Mutating a minibinder against an imelysin-like domain-containing protein

The target was the imelysin-like domain-containing protein from Oleiphilus sp. HI0079.

Target sequence: MQKLLFTLLATLSINTFASSQSCIKKYAAYTEVQEAWQNESTALVVNVLPQHSELANYYRDVQLAAINRRNLAVQLALQHFPNNVNTDSKLNQWIDYSPELEATLSKKSSSFKLAVQKYQKIKNKPQSENGDQFRKAFREIVTQSKEFQDLLSAFNSKVKELNTVKCTKNITR

Starting binder sequence: MKIREILYLAIIFYAFAGKDGAKDFLKEQGISVEEAVKELIKYFGNANDVLSETYEEAVKEFKE

Folding the sequences together gives this model.
Amino acid sequence: MQKLLFTLLATLSINTFASSQSCIKKYAAYTEVQEAWQNESTALVVNVLPQHSELANYYRDVQLAAINRRNLAVQLALQHFPNNVNTDSKLNQWIDYSPELEATLSKKSSSFKLAVQKYQKIKNKPQSENGDQFRKAFREIVTQSKEFQDLLSAFNSKVKELNTVKCTKNITR
Amino acid sequence: MKIREILYLAIIFYAFAGKDGAKDFLKEQGISVEEAVKELIKYFGNANDVLSETYEEAVKEFKE
């Protein structure tokens, strides 16, 4: 009797977790596509504009920290507020990331609080280079290259494809 | 540079460097965020399959 009750409770917990798992996996795939874009586009920029490597790597690091922070926020929102995650919308619209949401999730998760702190630390690093020469070189050289245009097109196509993937939230039972 | 070309580049800078990077570019071009949002909707509201996902995210972020 008691073993059957524990087995049933464990089964219910597993099924609830598995239901939210498909949306967590969909967003994790989106996170991977965003990370690949940041790493690949930055590698191209550093190769073509090595004199701007520090600033290019700064932008990559800020974006990767923001991407990780948002992925954790989506995971926690699916766990704690699944009705507030718009999983039928485009991936960039699944949550409304606000200071209020950030504060709420930081109280619920130390891992999320650390991701917020990491983002702020990276974003606030002083940069020795003025960005105007970088933006001019990026515009005139990088955006004109076929390699960059192909990377950007592939990124947008992968996001468009991911947006067609259906997933099931954890309260379908 | 024509306004359409500036806005196309702003979308690209948004994809690479995020909202702050795109805003820095627009500031250098003398275009306010408010003006950029109005013109983005005007020129790209129904077009641009290559940048469609990046365009939609950029318009959202530039508004608020």
């Amino acid at each position: 009797m008691q073993k059957l009750l524990f087995t049933l409770l464990a089964t219910l917990s597993i099924n609830t977790f598995a239901s939210s798992q498909s949306c967590i996996k969909k967003y994790a795939a989106y996170t991977e596509v965003q990370e690949a874009w940041q790493n690949e586009s930055t590698a191209l920029v550093v190769n073509v504009l090595p004199q701007h490597s520090e600033l290019a790597n700064y932008y990559r690091d800020v974006q990767l920290a923001a991407i990780n922070r948002r992925n954790l926020a989506v995971q926690l929102a699916l766990q704690h507020f699944p009705n507030n995650v718009n999983t039928d919308s485009k991936l960039n619209q699944w949550i409304d990331y606000s200071p209020e949401l950030e504060a709420t999730l930081s109280k619920k998760s130390s891992s999320f609080k650390l991701a917020v702190q990491k983002y702020q630390k990276i974003k606030n690093k002083p940069q020795s280079e003025n960005g105007d020469q970088f933006r001019k070189a990026f515009r005139e050289i990088v955006t004109q290259s076929k390699e960059f245009q192909d990377l950007l097109s592939a990124f947008n196509s992968k996001v468009k494809e991911l947006n067609t993937v259906k997933c099931t939230k954890n309260i379908t039972r | 540079m024509k306004i359409r070309e500036i806005l196309y580049l702003a979308i690209i800078f948004y994809a690479f460097a995020g909202k702050d990077g795109a805003k820095d570019f627009l500031k250098e071009q003398g275009i306010s965020v408010e003006e950029a949002v109005k013109e983005l909707i005007k020129y790209f509201g129904n077009a641009n399959d290559v940048l469609s996902e990046t365009y939609e995210e950029a318009v959202k972020e530039f508004k608020e």

Every structure and binding outcome described here was computed, not measured.

The first variant carried binder mutations E28D and V50E. E28, in helix 2, lay against target D132 and formed a salt bridge with R135, while loop residue V50 touched target S153. The pair was predicted to strengthen binding and became the running best. D28 kept the same partners, E50 only grazed target N156, and binder F13 gained target Y59 and F134. Neither mutation could be credited separately.

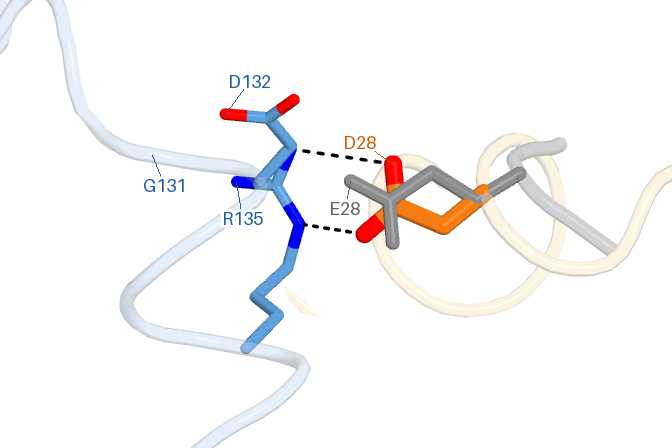
E28D near target G131, D132 and R135, with the old side chain gray, the new one orange and target residues blue. Here and below, any dashes link polar atoms that lie close in one sampled model; the text goes by what most predictions agree on, which may be fewer bonds.

F13I changed a helix 1 residue that lay against target Y59, F134, R135 and F138. Binding was predicted to weaken greatly. Isoleucine reached only F138, suggesting that a shorter, branched side chain could not cover the surface the ring had.

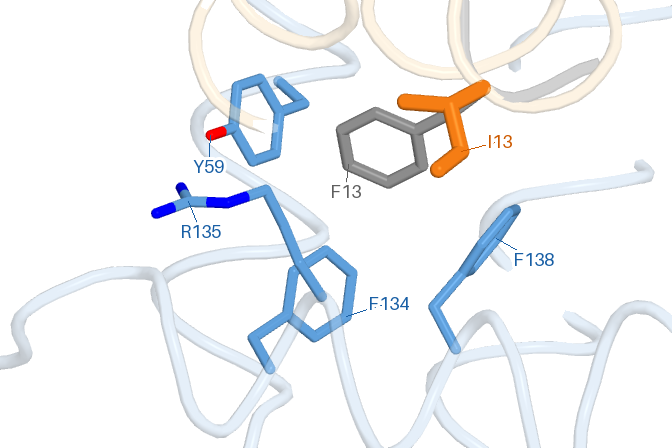
F13I with target Y59, F134, R135 and F138.

F13Y added a hydroxyl to that same ring. It was predicted to be harmful. Tyrosine kept target F134, R135 and F138 but lost Y59, perhaps because its polar tip fitted poorly in this largely aromatic patch.

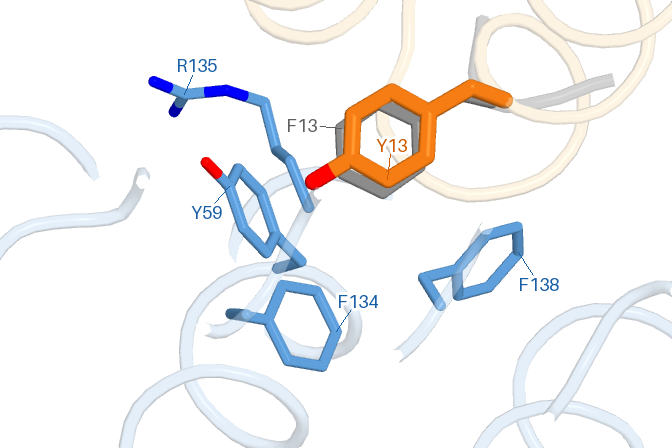
F13Y beside target Y59, F134, R135 and F138.

A17K replaced a helix 1 alanine that touched target Y59 and hydrogen-bonded to Q63 through its backbone. The mutation was predicted to weaken binding severely. No reliable bound arrangement emerged, so the cause was uncertain, but a positive charge may have been unwelcome among aromatic rings and near target R135.

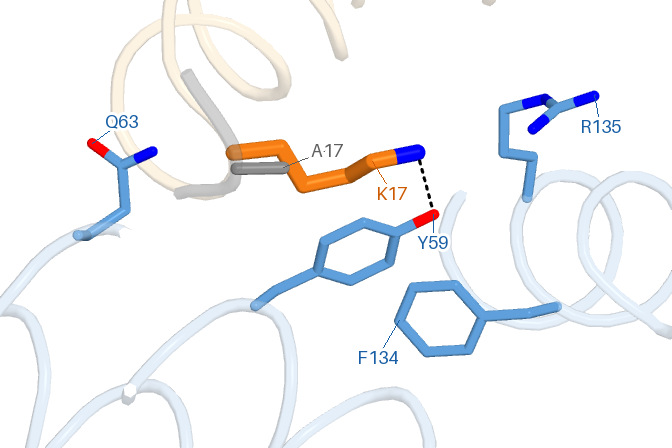
A17K with target Y59, Q63, F134 and R135.

A15H and F16W came together in helix 1. A15 touched target W37 and made backbone hydrogen bonds to W37 and Q38; F16 sat among target S41, T42, V45, A56, Y59, F134 and F138. The variant was predicted to be very harmful. H15 moved its packing to target L152, and W16 hydrogen-bonded to S41 and T42, but binder I12 and F13 lost contacts. The larger side chains may have displaced the helix.

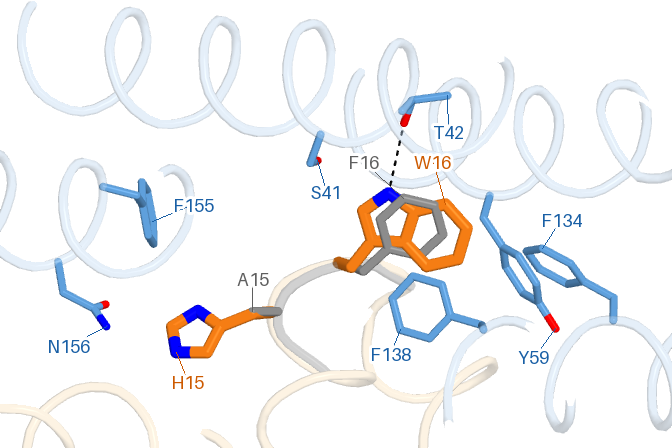
F16W and A15H near target S41, T42, Y59, F134, F138, F155 and N156.

A15W and F16Y altered the same positions, beside target W37 and in the pocket lined by V45, F134 and F138. These were predicted to weaken binding. W15 reached target F155, but Y16 lost T42 and A56, and binder A17 lost its bond to target Q63. Crowding was again plausible, from either mutation.

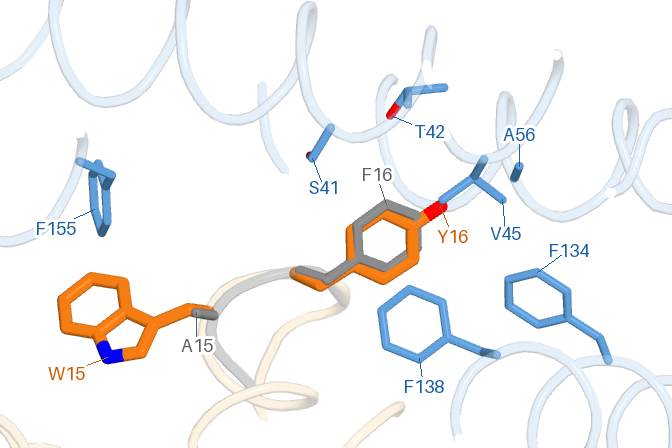
F16Y and A15W among target S41, T42, V45, A56, F134, F138 and F155.

E53A shortened a helix 4 glutamate that touched target K90 and V159 and hydrogen-bonded to N163. It was predicted to be harmless, with no clear gain, and was not kept. Alanine merely brushed target N92. The lost contacts apparently contributed little, perhaps because water competes well for such polar groups.

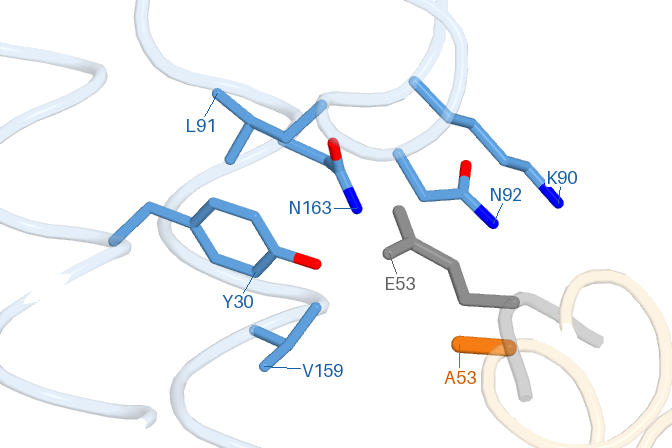
E53A with target Y30, K90, L91, N92, V159 and N163.

The next variant combined F13Y and F16L, changing the binder rings that shared target Y59, F134 and F138. Much weaker binding was predicted, and the binder could not be placed with confidence. F13Y alone had cost less, suggesting that leucine added to the damage by underfilling the pocket.

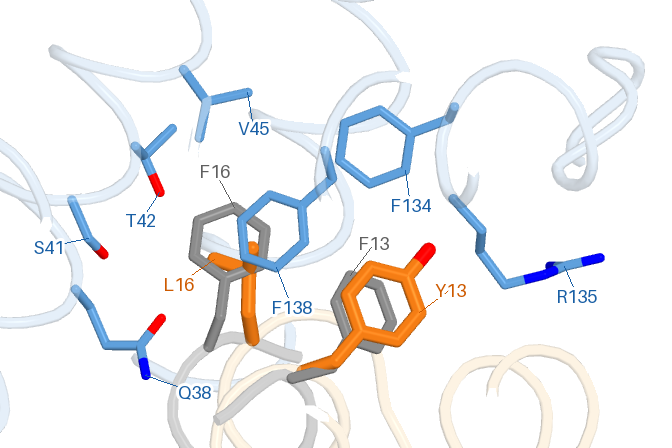
F16L and F13Y near target Q38, S41, T42, V45, F134, R135 and F138.

L9M and E57D changed a helix 1 leucine resting on target R139 and T143 and a helix 4 glutamate touching target N92. Binding was predicted to stay about the same, so the running best stood. M9 kept both partners and D57 added a hydrogen bond to N92, consistent with conservative substitutions at tolerant sites.

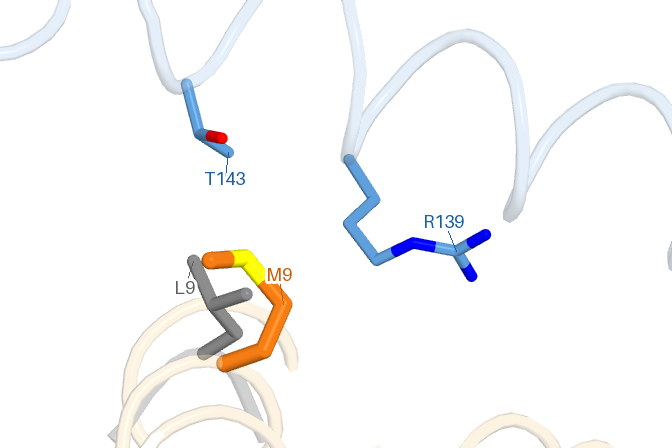
L9M beside target R139 and T143.

A17M was paired with K60L. A17 contacted target Y59 and Q63, while K60, in helix 4, had no stable partner. This variant was predicted to be helpful and became the running best. M17 kept the alanine's contacts and extended to target F134, R135 and F138, as binder F13 traded Y59 and F134 for R139. L60 met target Q93. Flexible and uncharged, methionine probably suited the aromatic patch better than lysine had, although K60L may also have contributed.

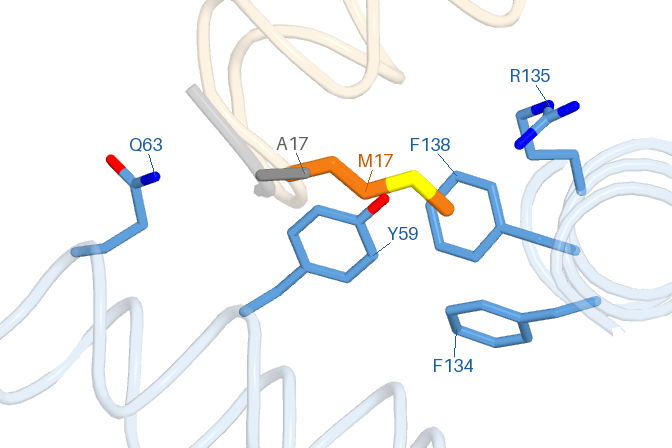
A17M with target Y59, Q63, F134, R135 and F138.

F13H and M17N replaced the phenylalanine on target R135, F138 and R139 and the methionine on Y59, F134, R135 and F138. Together they were predicted to weaken binding drastically. The model gave no dependable complex. Smaller, polar side chains may have left this hydrophobic surface poorly covered.

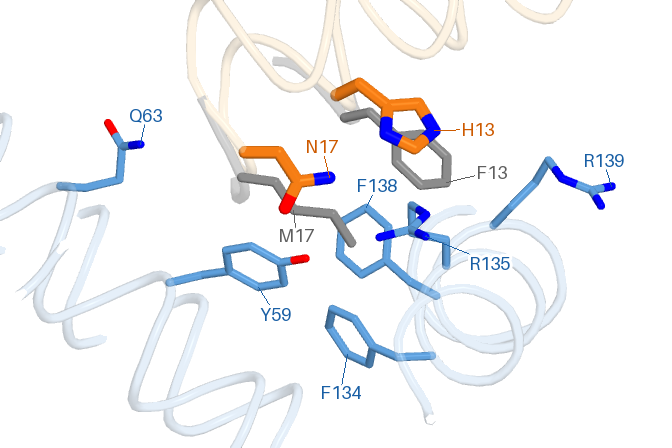
M17N and F13H near target Y59, Q63, F134, R135, F138 and R139.

L9S and F16Y changed the leucine on target R139 and T143 and the ring in the pocket by target V45, A56 and F138. The combination was predicted to be very harmful. S9 hydrogen-bonded to R139 but lost T143, and Y16 again lost A56. Reduced nonpolar packing or an awkwardly buried hydroxyl could have been responsible.

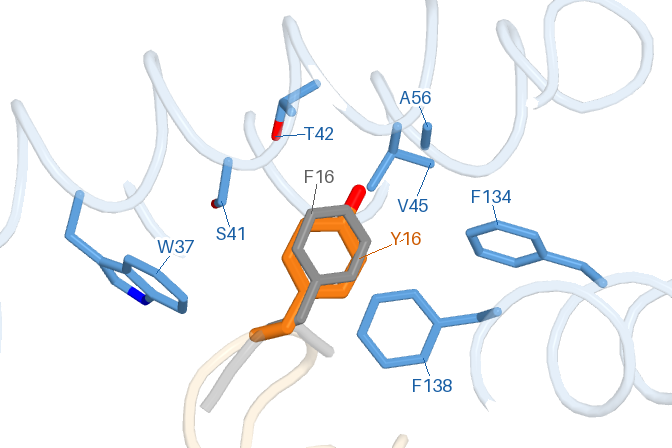
F16Y among target W37, S41, T42, V45, A56, F134 and F138.

D24R and E53Q each replaced an acid. D24, in helix 2, formed a salt bridge with target R135, and E53 now made one with target K90 while contacting N156, V159, K160 and N163. Weaker binding was predicted. R24 put a positive charge beside R135, and Q53 kept only V159 and N163. Since E53A had been tolerated earlier, charge repulsion was the likelier cause.

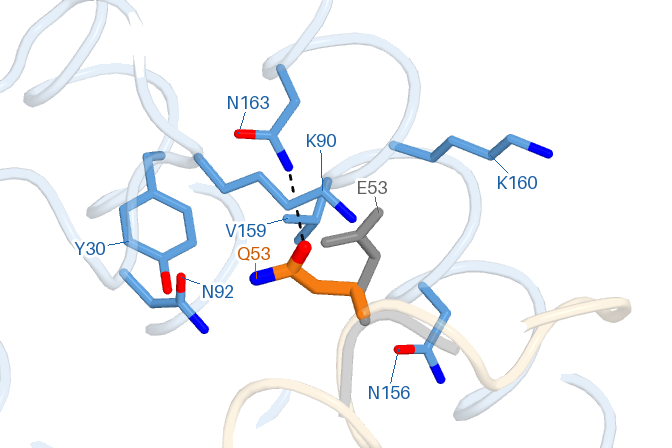
E53Q with target Y30, K90, N92, N156, V159, K160 and N163.

D20E and G21F fell in helix 2, where D20 formed a salt bridge with target K123 and G21 made only glancing contact with target Y59 and R135. They were predicted to weaken binding substantially. E20 found no lasting partner. F21 pressed on Y59 and R135, but binder I12, F13 and F16 each lost contact area, so the ring may have wedged helix 1 out of place.

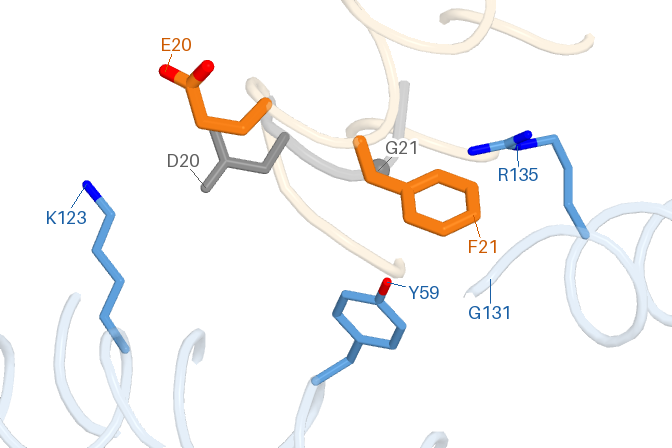
G21F and D20E near target Y59, K123, G131 and R135.

I12Y replaced a helix 1 isoleucine lying against target F138, T143, F148 and L152. It was predicted to strengthen binding and became the running best. Y12 exchanged F138 for Q149, while binder A15 gained target L152 and binder F16 gained target F148. The ring probably suited this mixed surface, offering a flat face to nonpolar residues and a hydroxyl compatible with polar ones.

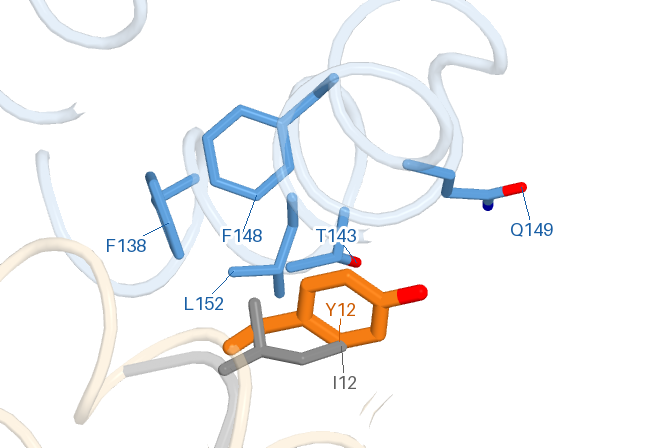
I12Y with target F138, T143, F148, Q149 and L152.

E50Q and T54H changed the loop glutamate, now touching target S153, and a helix 4 threonine hydrogen-bonded to target N156. A large loss of binding was predicted. Q50 made a backbone bond to N156, but H54 lost that partner and lay against target F155. Binder D49 and S52 also lost their bonds to target K160, hinting that the loop had shifted.

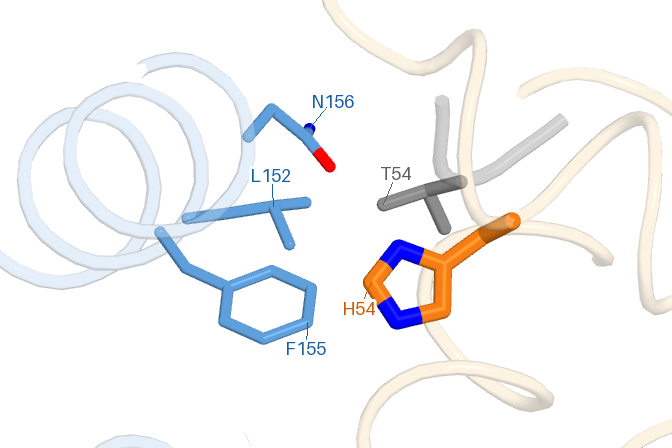
T54H beside target L152, F155 and N156.

T54L and E57S replaced that threonine on target N156 and a glutamate that only skimmed target Y30 and N92. The pair was predicted to leave binding essentially unchanged and was not carried forward. L54 kept the backbone bond to N156 and met target L152 and F155, while S57 still grazed N92. The new packing may have offset the lost side-chain hydrogen bond.

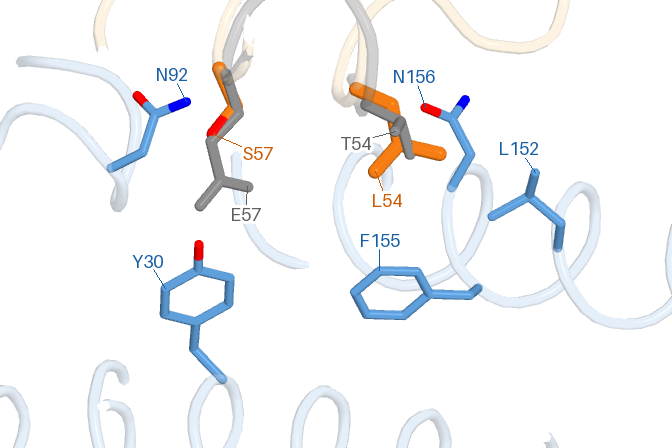
T54L and E57S near target Y30, N92, L152, F155 and N156.

F13W and E53F changed the ring on target R135, F138 and R139 and the glutamate contacting target K90, N156, V159, K160 and N163. This variant was predicted to be severely harmful. No trustworthy binding arrangement was found, leaving the cause open, though tryptophan may have been too bulky at position 13.

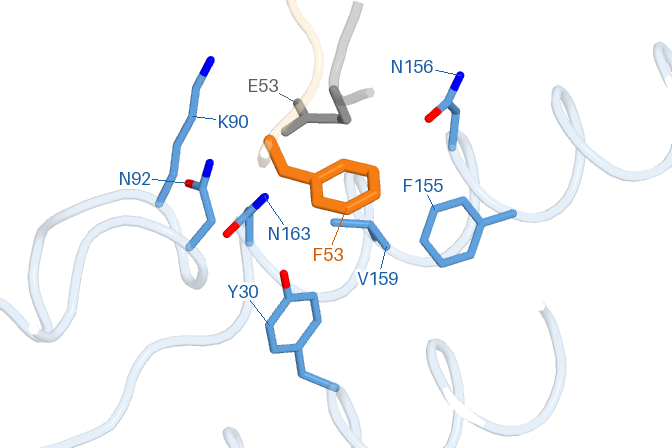
E53F with target Y30, K90, N92, F155, N156, V159 and N163.

The best design overall carried I12Y, A17M, E28D, V50E and K60L. It was predicted to bind far more strongly than the starting design, with a confidently modelled interface.

Final binder sequence: MKIREILYLAIYFYAFMGKDGAKDFLKDQGISVEEAVKELIKYFGNANDELSETYEEAVLEFKE

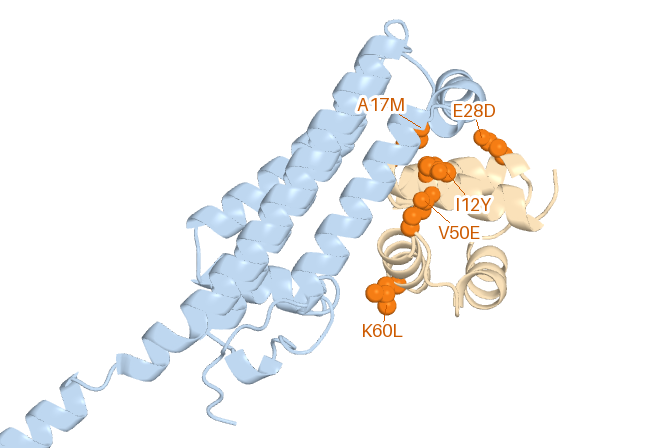
The final complex, with the target pale blue, the binder pale orange and side chains differing from the start as orange spheres.

The predictions favored a closely fitted hydrophobic face on binder helix 1. Phenylalanine was preferred at position 13, against target R135 and F138, and at 16, in the pocket by target V45, F134 and F138; every variant replacing either was predicted to be harmful, although position 16 never changed alone. Tyrosine suited position 12, near target F148, Q149 and L152. The favored design had methionine at 17, alanine at 15 and leucine at 9, where methionine was also tolerated.

Around that core, the predictions favored binder aspartates at 20, facing target K123, and at 24 and 28, facing R135, along with a backbone hydrogen bond from binder 54 to target N156. Binder positions 53 and 57 tolerated smaller side chains. Lysine at 17 was clearly disfavored. On the weaker evidence of paired mutations, the predictions also argued against bulk at 15 and 21, small polar residues at 9 and 17, histidine at 54 and a positive charge at 24.